A binder for this site on dephospho-CoA kinase from Bacteroides fragilis faced a mixed chemical problem. It had to satisfy the backbone groups along a strand, cover the aromatic and aliphatic side chains nearby, and accommodate the charged residues around them.

Target sequence: MAIKIGITGGIGSGKSVVSHLLEVMGVPVYISDEESKKVVATDPVIRKELCDLVGEEVFFGGKLNKTLLATYLFASSTHASQVNGIIHPRVKEHFRQWSSHKDCLDIIGMESAILIESGFADEVDCIVMVYAPLELRVERAVRRDNASCEQIMQRIRSQMSDEEKCERASFVIINDGEKPLIPQILELIAFLYQKIHYLCSAKNN

Starting binder, a 115-residue nanobody (VHH): QLQLVESGGGLVQAGGSMRLSCAASRNIGNFAVGWHRQAPGKQRELVAKILFGITSYADSVKGRFTISRDNTKNTVYLQMNSLKVEDTAVYYCAAPGFGSSPAYWGQGTQVTVSS

Here is the predicted structure of the unmutated complex.
Amino acid sequence: MAIKIGITGGIGSGKSVVSHLLEVMGVPVYISDEESKKVVATDPVIRKELCDLVGEEVFFGGKLNKTLLATYLFASSTHASQVNGIIHPRVKEHFRQWSSHKDCLDIIGMESAILIESGFADEVDCIVMVYAPLELRVERAVRRDNASCEQIMQRIRSQMSDEEKCERASFVIINDGEKPLIPQILELIAFLYQKIHYLCSAKNN
Amino acid sequence: QLQLVESGGGLVQAGGSMRLSCAASRNIGNFAVGWHRQAPGKQRELVAKILFGITSYADSVKGRFTISRDNTKNTVYLQMNSLKVEDTAVYYCAAPGFGSSPAYWGQGTQVTVSS
């Protein structure tokens, strides 16, 4: 039974850098944004339910009409809620299947910017917050996404705040450009192995 | 190994104040740290938590208790004001606070509130 860690953080915090370093250190990480695109494109339950919700033209020749889905999703918060209510349960199931093939490992991860809001946090044992100051987050996201500051700020405002994420988190990794990441990740890993050791000792009693 | 040692407990009259300290053997700035308590015959409950300066409290202590940390001393504090008899418990420091299942616990310090 692997300990499952959830890696979250605001837009531009550097979650992907932390996830990549964990992978290099032998901790596989389910990248929910990347994997959800595969799930949406291939899952027959999603196909049926999206067609019922949006219309048959949302899939043409077995391919997702991404523009049509995006237009529907962003038309209102009600539409976004309906679409996510179709997609998120199938992503959770896909993660469960992915993690079941990792039973021989000690630690695995799930990375999501919406870990808490989506309910994906229910699938993990520990929430790790990746933090960076807002100014730095905006700068990084503008460069990465080739987007305006205003567009990035709107996306930030639409997601759970750093403060709210920290209320649910057990550990913070500070990615402020000054504090080194690797010592903090090693501290996280050491803590997780202490937790594994504790759980094994309790079972043997 | 991270070791946590609580101090500052004792006997206090209702309406009084007390400050608990949780000294860590090394830097705990990346961890959520929680104060928990266990009254006689009751389950252990989280009363206050701090991570990166963000605090949260159980409803029963909001407005009366304040958690804080001093990372230069590797210490987390619980300031308890307007104490009630119901606050009588053994108080434990824990890191990290996974709801009810932290990885590291202190030995506890007794707080007794007399009427």

All structures and changes in binding described here were computed, and none was measured. Numbering runs sequentially along each chain and follows no antibody scheme. A script chose the substitutions, and each variant was built on and compared with the working design, the best one up to that point.

The first variant combined F31L, F52V, P96R and Y104Q. In the binder, Phe31 of CDR1 had rested against the target's Phe171, Glu187 and Phe191, and Phe52 of CDR2 against its Tyr131 and Ile174. In CDR3, Pro96 had touched target Ser170 and Phe191, and Tyr104 target Gln194. The computed outcome was strongly negative for binding. The nanobody could not be placed reliably, so no contacts explained the loss, although removing three aromatic rings may have contributed.

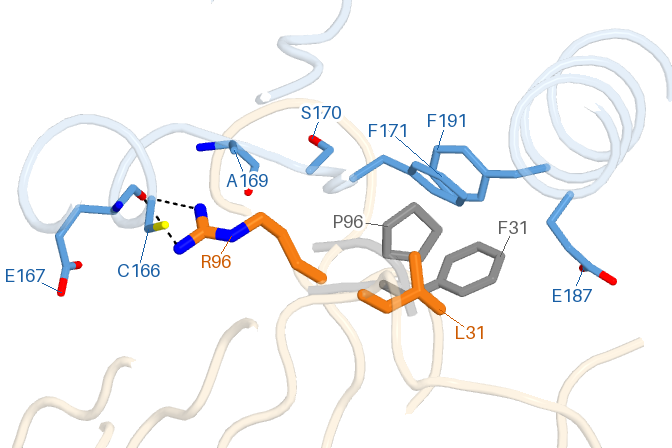
P96R and F31L are shown near target Ser170, Phe171, Glu187 and Phe191, with old side chains gray, new ones orange and target residues blue. Only one of the repeated predictions is pictured each time, with dashes for its possible hydrogen bonds; the description keeps to bonds found in a majority of the models.

I54V and A103E changed a CDR2 isoleucine lying against target Glu163 and Cys166 and a CDR3 alanine touching target Phe191. This binder was predicted to be on par with the working design and was not kept. Val54 retained the same partners, while Glu103 formed a salt bridge with target Lys195. Lost contacts with target Phe191 and Gln194 may have offset that gain.

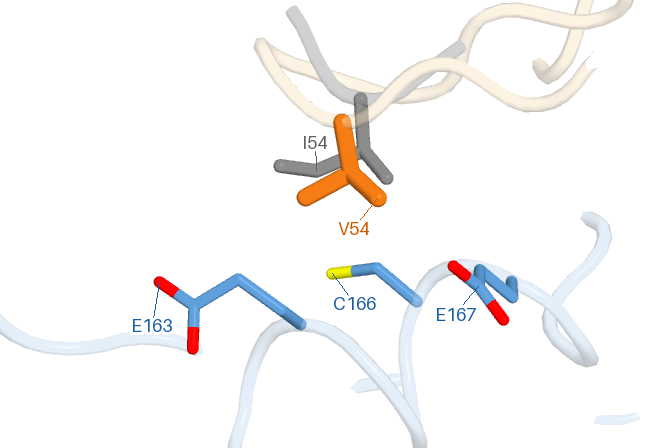
I54V is shown with target Glu163, Cys166 and Glu167.

I54V was then made alone, shortening the side chain next to target Glu163 and Cys166. The prediction classed it as affinity-lowering. Valine still reached both residues, but the binder's Arg26 and Phe31 lost their contacts with target Glu187. The local contacts did not explain the decline.

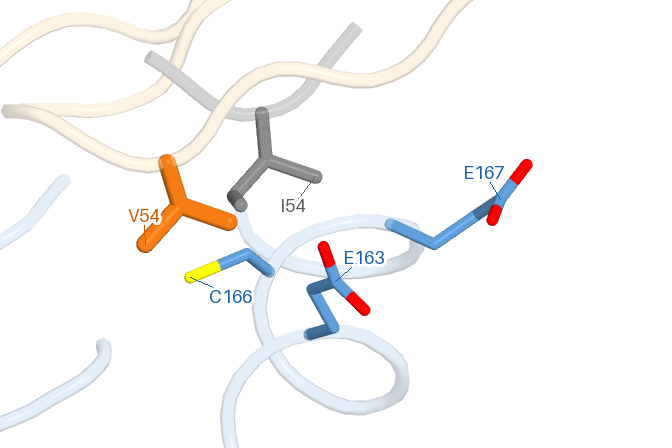
The single substitution I54V is shown beside target Glu163, Cys166 and Glu167.

F31Y added a hydroxyl to the binder ring that lay against target Phe171, Glu187 and Phe191. It did essentially nothing to modelled binding and was set aside. Tyr31 kept those neighbours and hydrogen-bonded to Glu187. Such a bond competes with bonds to water, which may be why it added little.

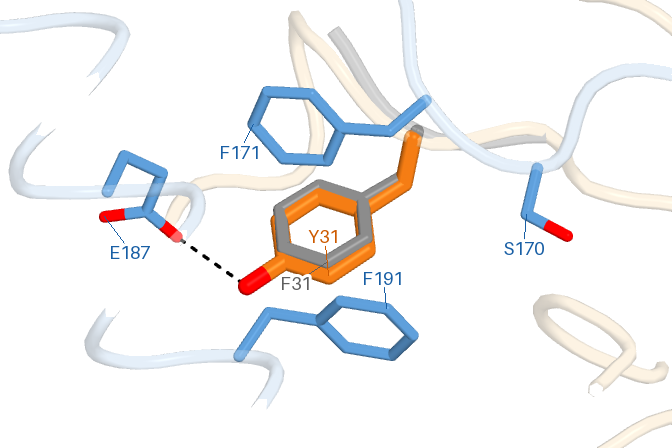
F31Y is shown with target Phe171, Glu187 and Phe191.

Y104N replaced the CDR3 tyrosine that leaned on target Gln194. Predicted binding improved, and the variant became the working design. Asn104 and the backbone of binder Pro102 both hydrogen-bonded to target Lys195, while binder Phe98 reached target Leu192. The smaller polar side chain probably let CDR3 settle around the lysine.

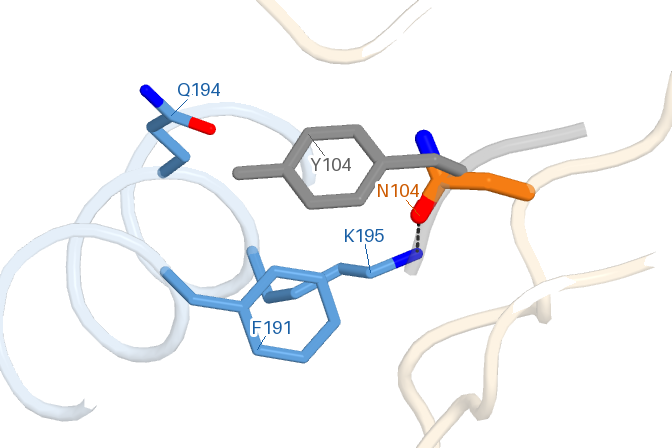
Y104N is shown with target Phe191, Gln194 and Lys195.

P96A and F98L both altered CDR3. Pro96 had touched target Ser170, and Phe98 now lay among target Ile3, Asp125, Cys126, Phe191, Leu192 and Lys195. The computed result was sharply negative for binding. The new residues kept these contacts except Phe191, but binder Pro102 and Asn104 lost their hydrogen bonds to Lys195. Alanine may have loosened the loop, though neither substitution was tested alone.

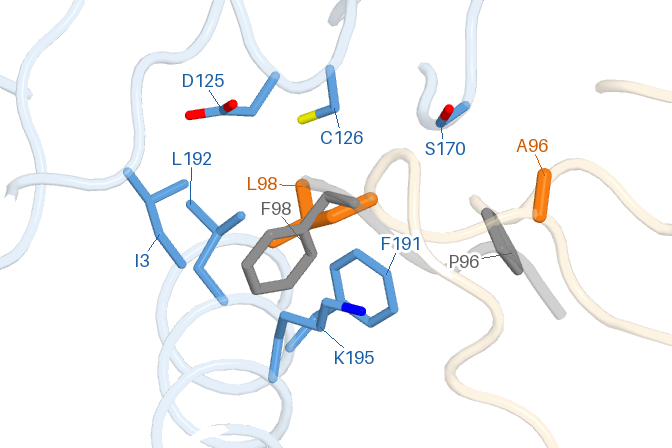
F98L and P96A are shown with target Ile3, Cys126, Ser170, Phe191, Leu192 and Lys195.

R26Y, F31K, K49W and F52W came together. In CDR1, Arg26 had hydrogen-bonded to target Gln194, and Phe31 had met target Phe171 and Phe191. In CDR2, Lys49 had bonded to the target backbone at Glu167 and Ala169, and Phe52 had covered target Tyr131 and Ile174. The binder was predicted to be far looser than the working design. No dependable binding mode emerged. A charge placed against aromatic rings and the loss of the Lys49 bonds were both plausible causes.

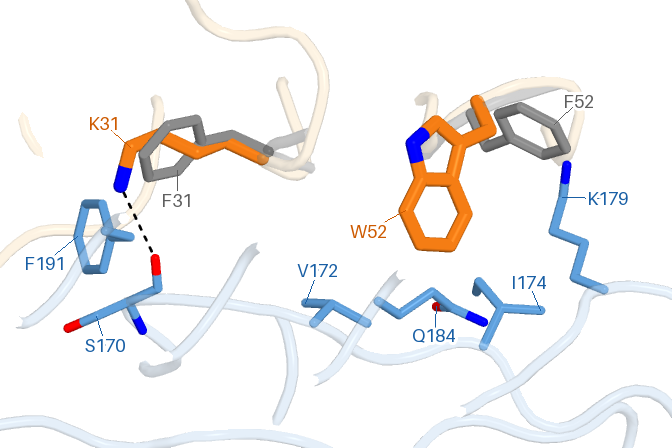
F52W and F31K are shown near target Val172, Ile174 and Phe191, with the old binder superimposed on the new pose.

F98L was next paired with G99R. Binder Phe98 had occupied the largely hydrophobic patch around target Ile3, Cys126 and Leu192, while Gly99 had only grazed target Asp125. The pair was predicted to be affinity-enhancing and was carried forward. Leu98 stayed against target Ile3, Cys126 and Lys195. Arg99 hydrogen-bonded to the target backbone at Asp122 and Val124, and engaged Asp125 through both a salt bridge and backbone pairing. A long cationic side chain suits such an acidic stretch and was the likely, though unisolated, source of the gain.

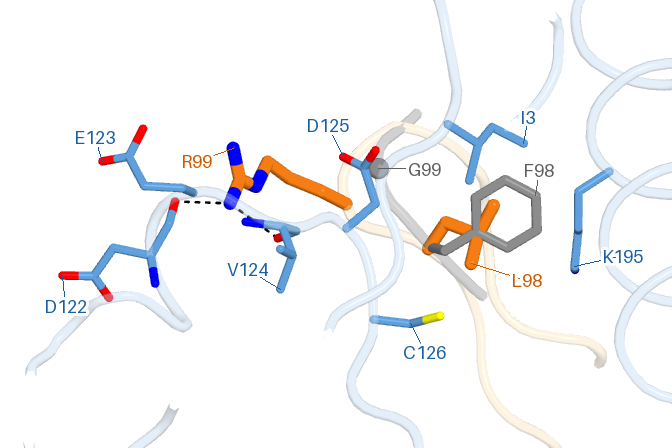
F98L and G99R are shown with target Ile3, Asp122, Val124, Asp125 and Cys126.

P96F and A103D replaced the binder proline beside target Ser170 and an alanine at the fringe of target Lys195. They made little difference to computed binding and were not retained. Phe96 still touched Ser170, and Asp103 formed a salt bridge with Lys195. Binder Pro102 lost its backbone bond to that lysine, so one interaction may simply have replaced another.

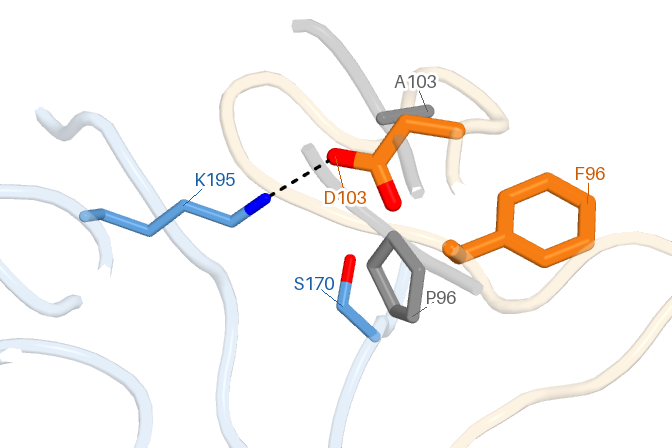
P96F and A103D are shown with target Ser170 and Lys195.

L98Q put an amide where the binder's leucine had met target Ile3, Cys126 and Lys195. Predicted binding was about unchanged, and leucine stayed. Gln98 lay instead against target Ala169 and Ser170 and bonded to the backbone of target Arg168, while binder Arg99 lost its bonds to target Asp122 and Val124. The loop apparently found another arrangement of similar worth.

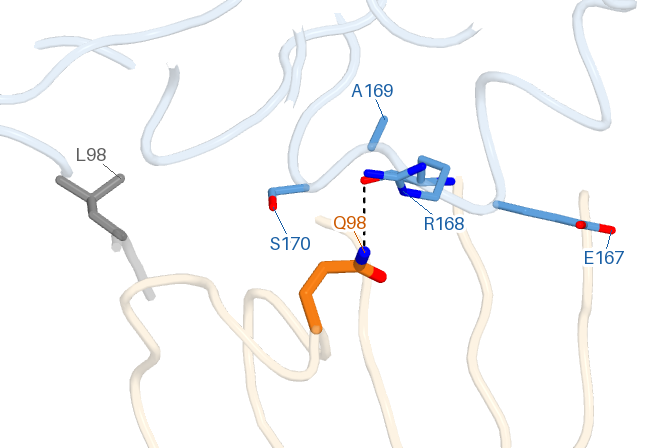
L98Q is shown with target Arg168, Ala169 and Ser170, the old binder overlaid on the new pose.

F31Y, S101L and N104Y changed the binder ring against target Phe171, Glu187 and Phe191, a CDR3 serine touching target Leu199, and the asparagine bonded to target Lys195. The computed outcome was negative for binding. Tyr31 bonded to Glu187, and Leu101 touched Lys195 and Leu199. Tyr104 lay against Phe191 and Lys195 but hydrogen-bonded to target Gln194, and binder Arg99 lost its salt bridge. The return to tyrosine at 104 was the likeliest cause, since it undid an earlier isolated gain.

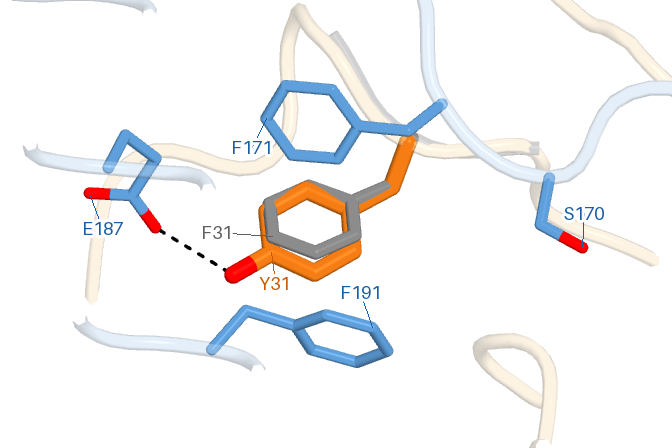
F31Y is shown beside target Ser170, Phe171, Glu187 and Phe191.

R26H, S56K, P96S and P102F spanned all three binder loops. Arg26 had formed a salt bridge with target Glu187, Ser56 had touched target Glu167, Pro96 target Ser170, and Pro102 target Lys195 and Tyr198. The variant was expected to bind about as tightly as the working design, which stayed in place. His26 and Phe102 made no lasting contact, but Lys56 paired with the charge of Glu167 and Ser96 bonded to the Ser170 backbone. Gains and losses seemed to cancel.

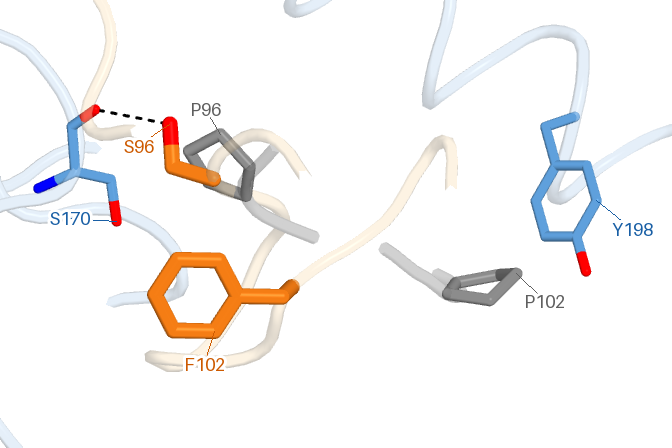
P96S and P102F are shown with target Ser170 and Tyr198.

F31Y and S101L recurred with R99K. The binder's Phe31 had faced target Phe171, Glu187 and Phe191, Ser101 had touched target Leu199, and Arg99 had held target Asp122, Val124 and Asp125. The variant was predicted to be slightly affinity-enhancing and became the working design. Lys99 kept the backbone bonds without the salt bridge, Tyr31 bonded to Glu187, and Leu101 spread over target Lys195, Tyr198 and Leu199. The added nonpolar contact may have helped, but no substitution could be credited alone.

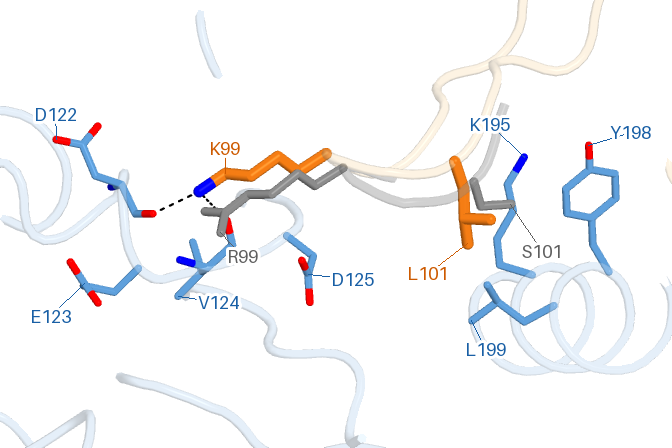
R99K and S101L are shown with target Asp122, Val124, Asp125, Lys195, Tyr198 and Leu199.

R26M, A32S and P96K changed the binder arginine paired with target Glu187, the CDR1 alanine whose backbone bonded to target Ser170, and the proline against target Ser170 and Phe191. Together they greatly reduced predicted binding. The complex was too uncertain to show why. Crowding near Ser170 was one possibility, as losing the Arg26 salt bridge had been tolerated in another combination.

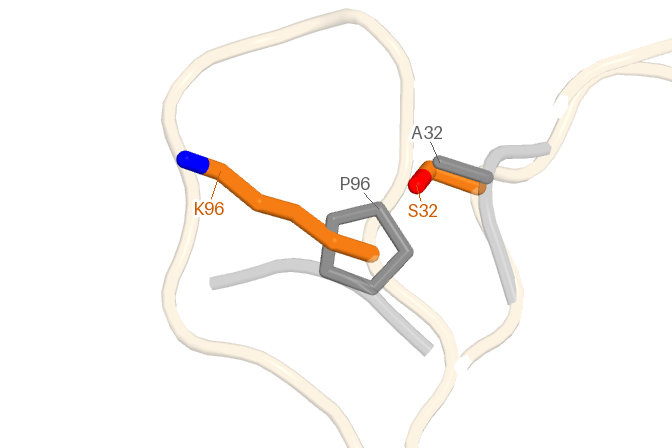
P96K and A32S are shown with the old binder superimposed on the new pose and no target residue near enough to draw.

G29W, Y31M, L51I and L98E followed. In the binder, Gly29 had brushed target Val172, and Tyr31 had met target Phe171, Glu187 and Phe191. Leu51 had sat against target Cys166, Ala169, Phe171 and Val172, and Leu98 in the patch around target Ile3 and Leu192. Predicted binding was severely weakened. Trp29 reached target Ile174, Lys179 and Gln184, and Ile51 kept its partners, but Met31 lost Glu187 and Glu98 left the patch. Burying a carboxylate there would probably be costly, although glutamine had left without penalty, so departure alone did not explain the result.

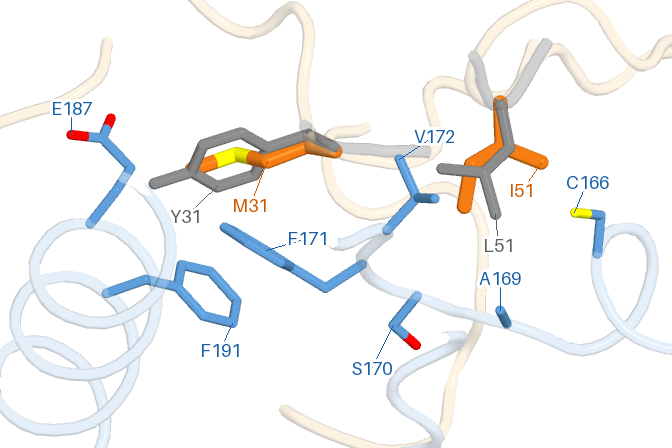
L51I and Y31M are shown with target Cys166, Phe171, Val172, Glu187 and Phe191.

G29A, V33M, I54V and K99R were combined. In CDR1, Gly29 had skimmed target Val172 and Val33 had made no consistent contact. Binder Ile54 had touched target Glu163 and Cys166, and Lys99 had bonded to target Asp122, Val124 and Asp125. The computed outcome was positive for binding, and all four were kept. The contacts were essentially unchanged and did not explain the gain, which came even though I54V alone had been unfavourable earlier. An effect on the nanobody's own loop shape was possible.

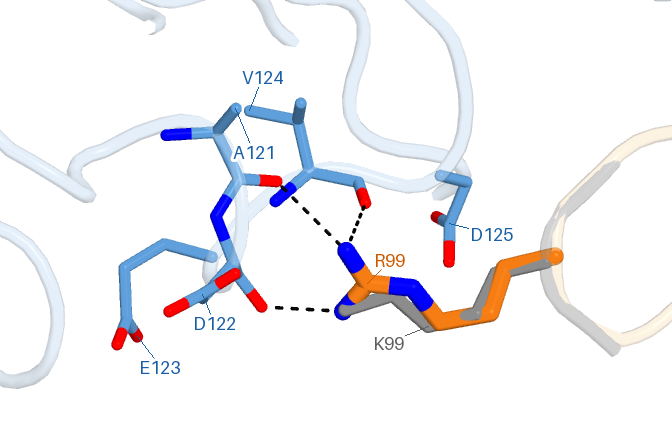
K99R is shown with target Asp122, Val124 and Asp125.

That variant was the best overall, with a confidently modelled interface and predicted binding far better than at the start. It carried G29A, F31Y, V33M, I54V, F98L, G99R, S101L and Y104N.

Final sequence: QLQLVESGGGLVQAGGSMRLSCAASRNIANYAMGWHRQAPGKQRELVAKILFGVTSYADSVKGRFTISRDNTKNTVYLQMNSLKVEDTAVYYCAAPGLRSLPANWGQGTQVTVSS

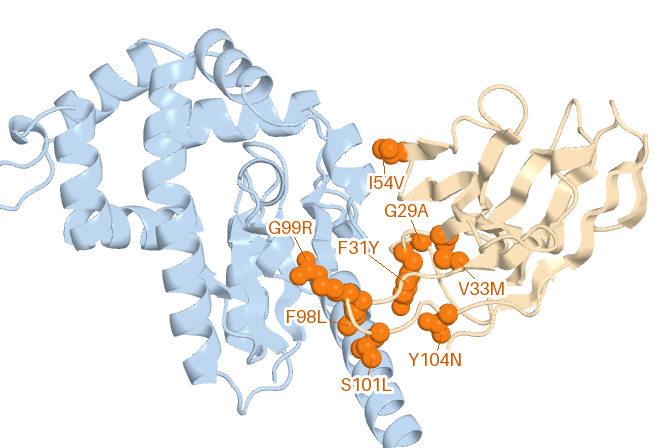
The final complex is shown with the target pale blue, the binder pale orange and side chains that differ from the start as orange spheres.

The predictions favoured a binder that paired the backbone of its Asn30 and Ala32 with the target strand at Val172 and Ser170, and set phenylalanine or tyrosine at position 31 against target Phe171 and Phe191. In CDR2, every working design kept Lys49 for backbone hydrogen bonds and Leu51 and Phe52 for hydrophobic cover, though none was tested alone.

The most interpretable gains lay in CDR3. There the predictions favoured arginine or lysine at 99 for the target backbone from Asp122 to Asp125, and asparagine over tyrosine at 104 for target Lys195. Leucines at 98 and 101 suited the nearby nonpolar surfaces, although glutamine was tolerated at 98. Variants adding salt bridges from positions 56 or 103 brought no net predicted gain. The combinations to avoid were those that removed the aromatic ring at 31, put arginine, lysine or alanine at 96, or placed glutamate at 98, with the caution that each of these was seen only alongside other substitutions.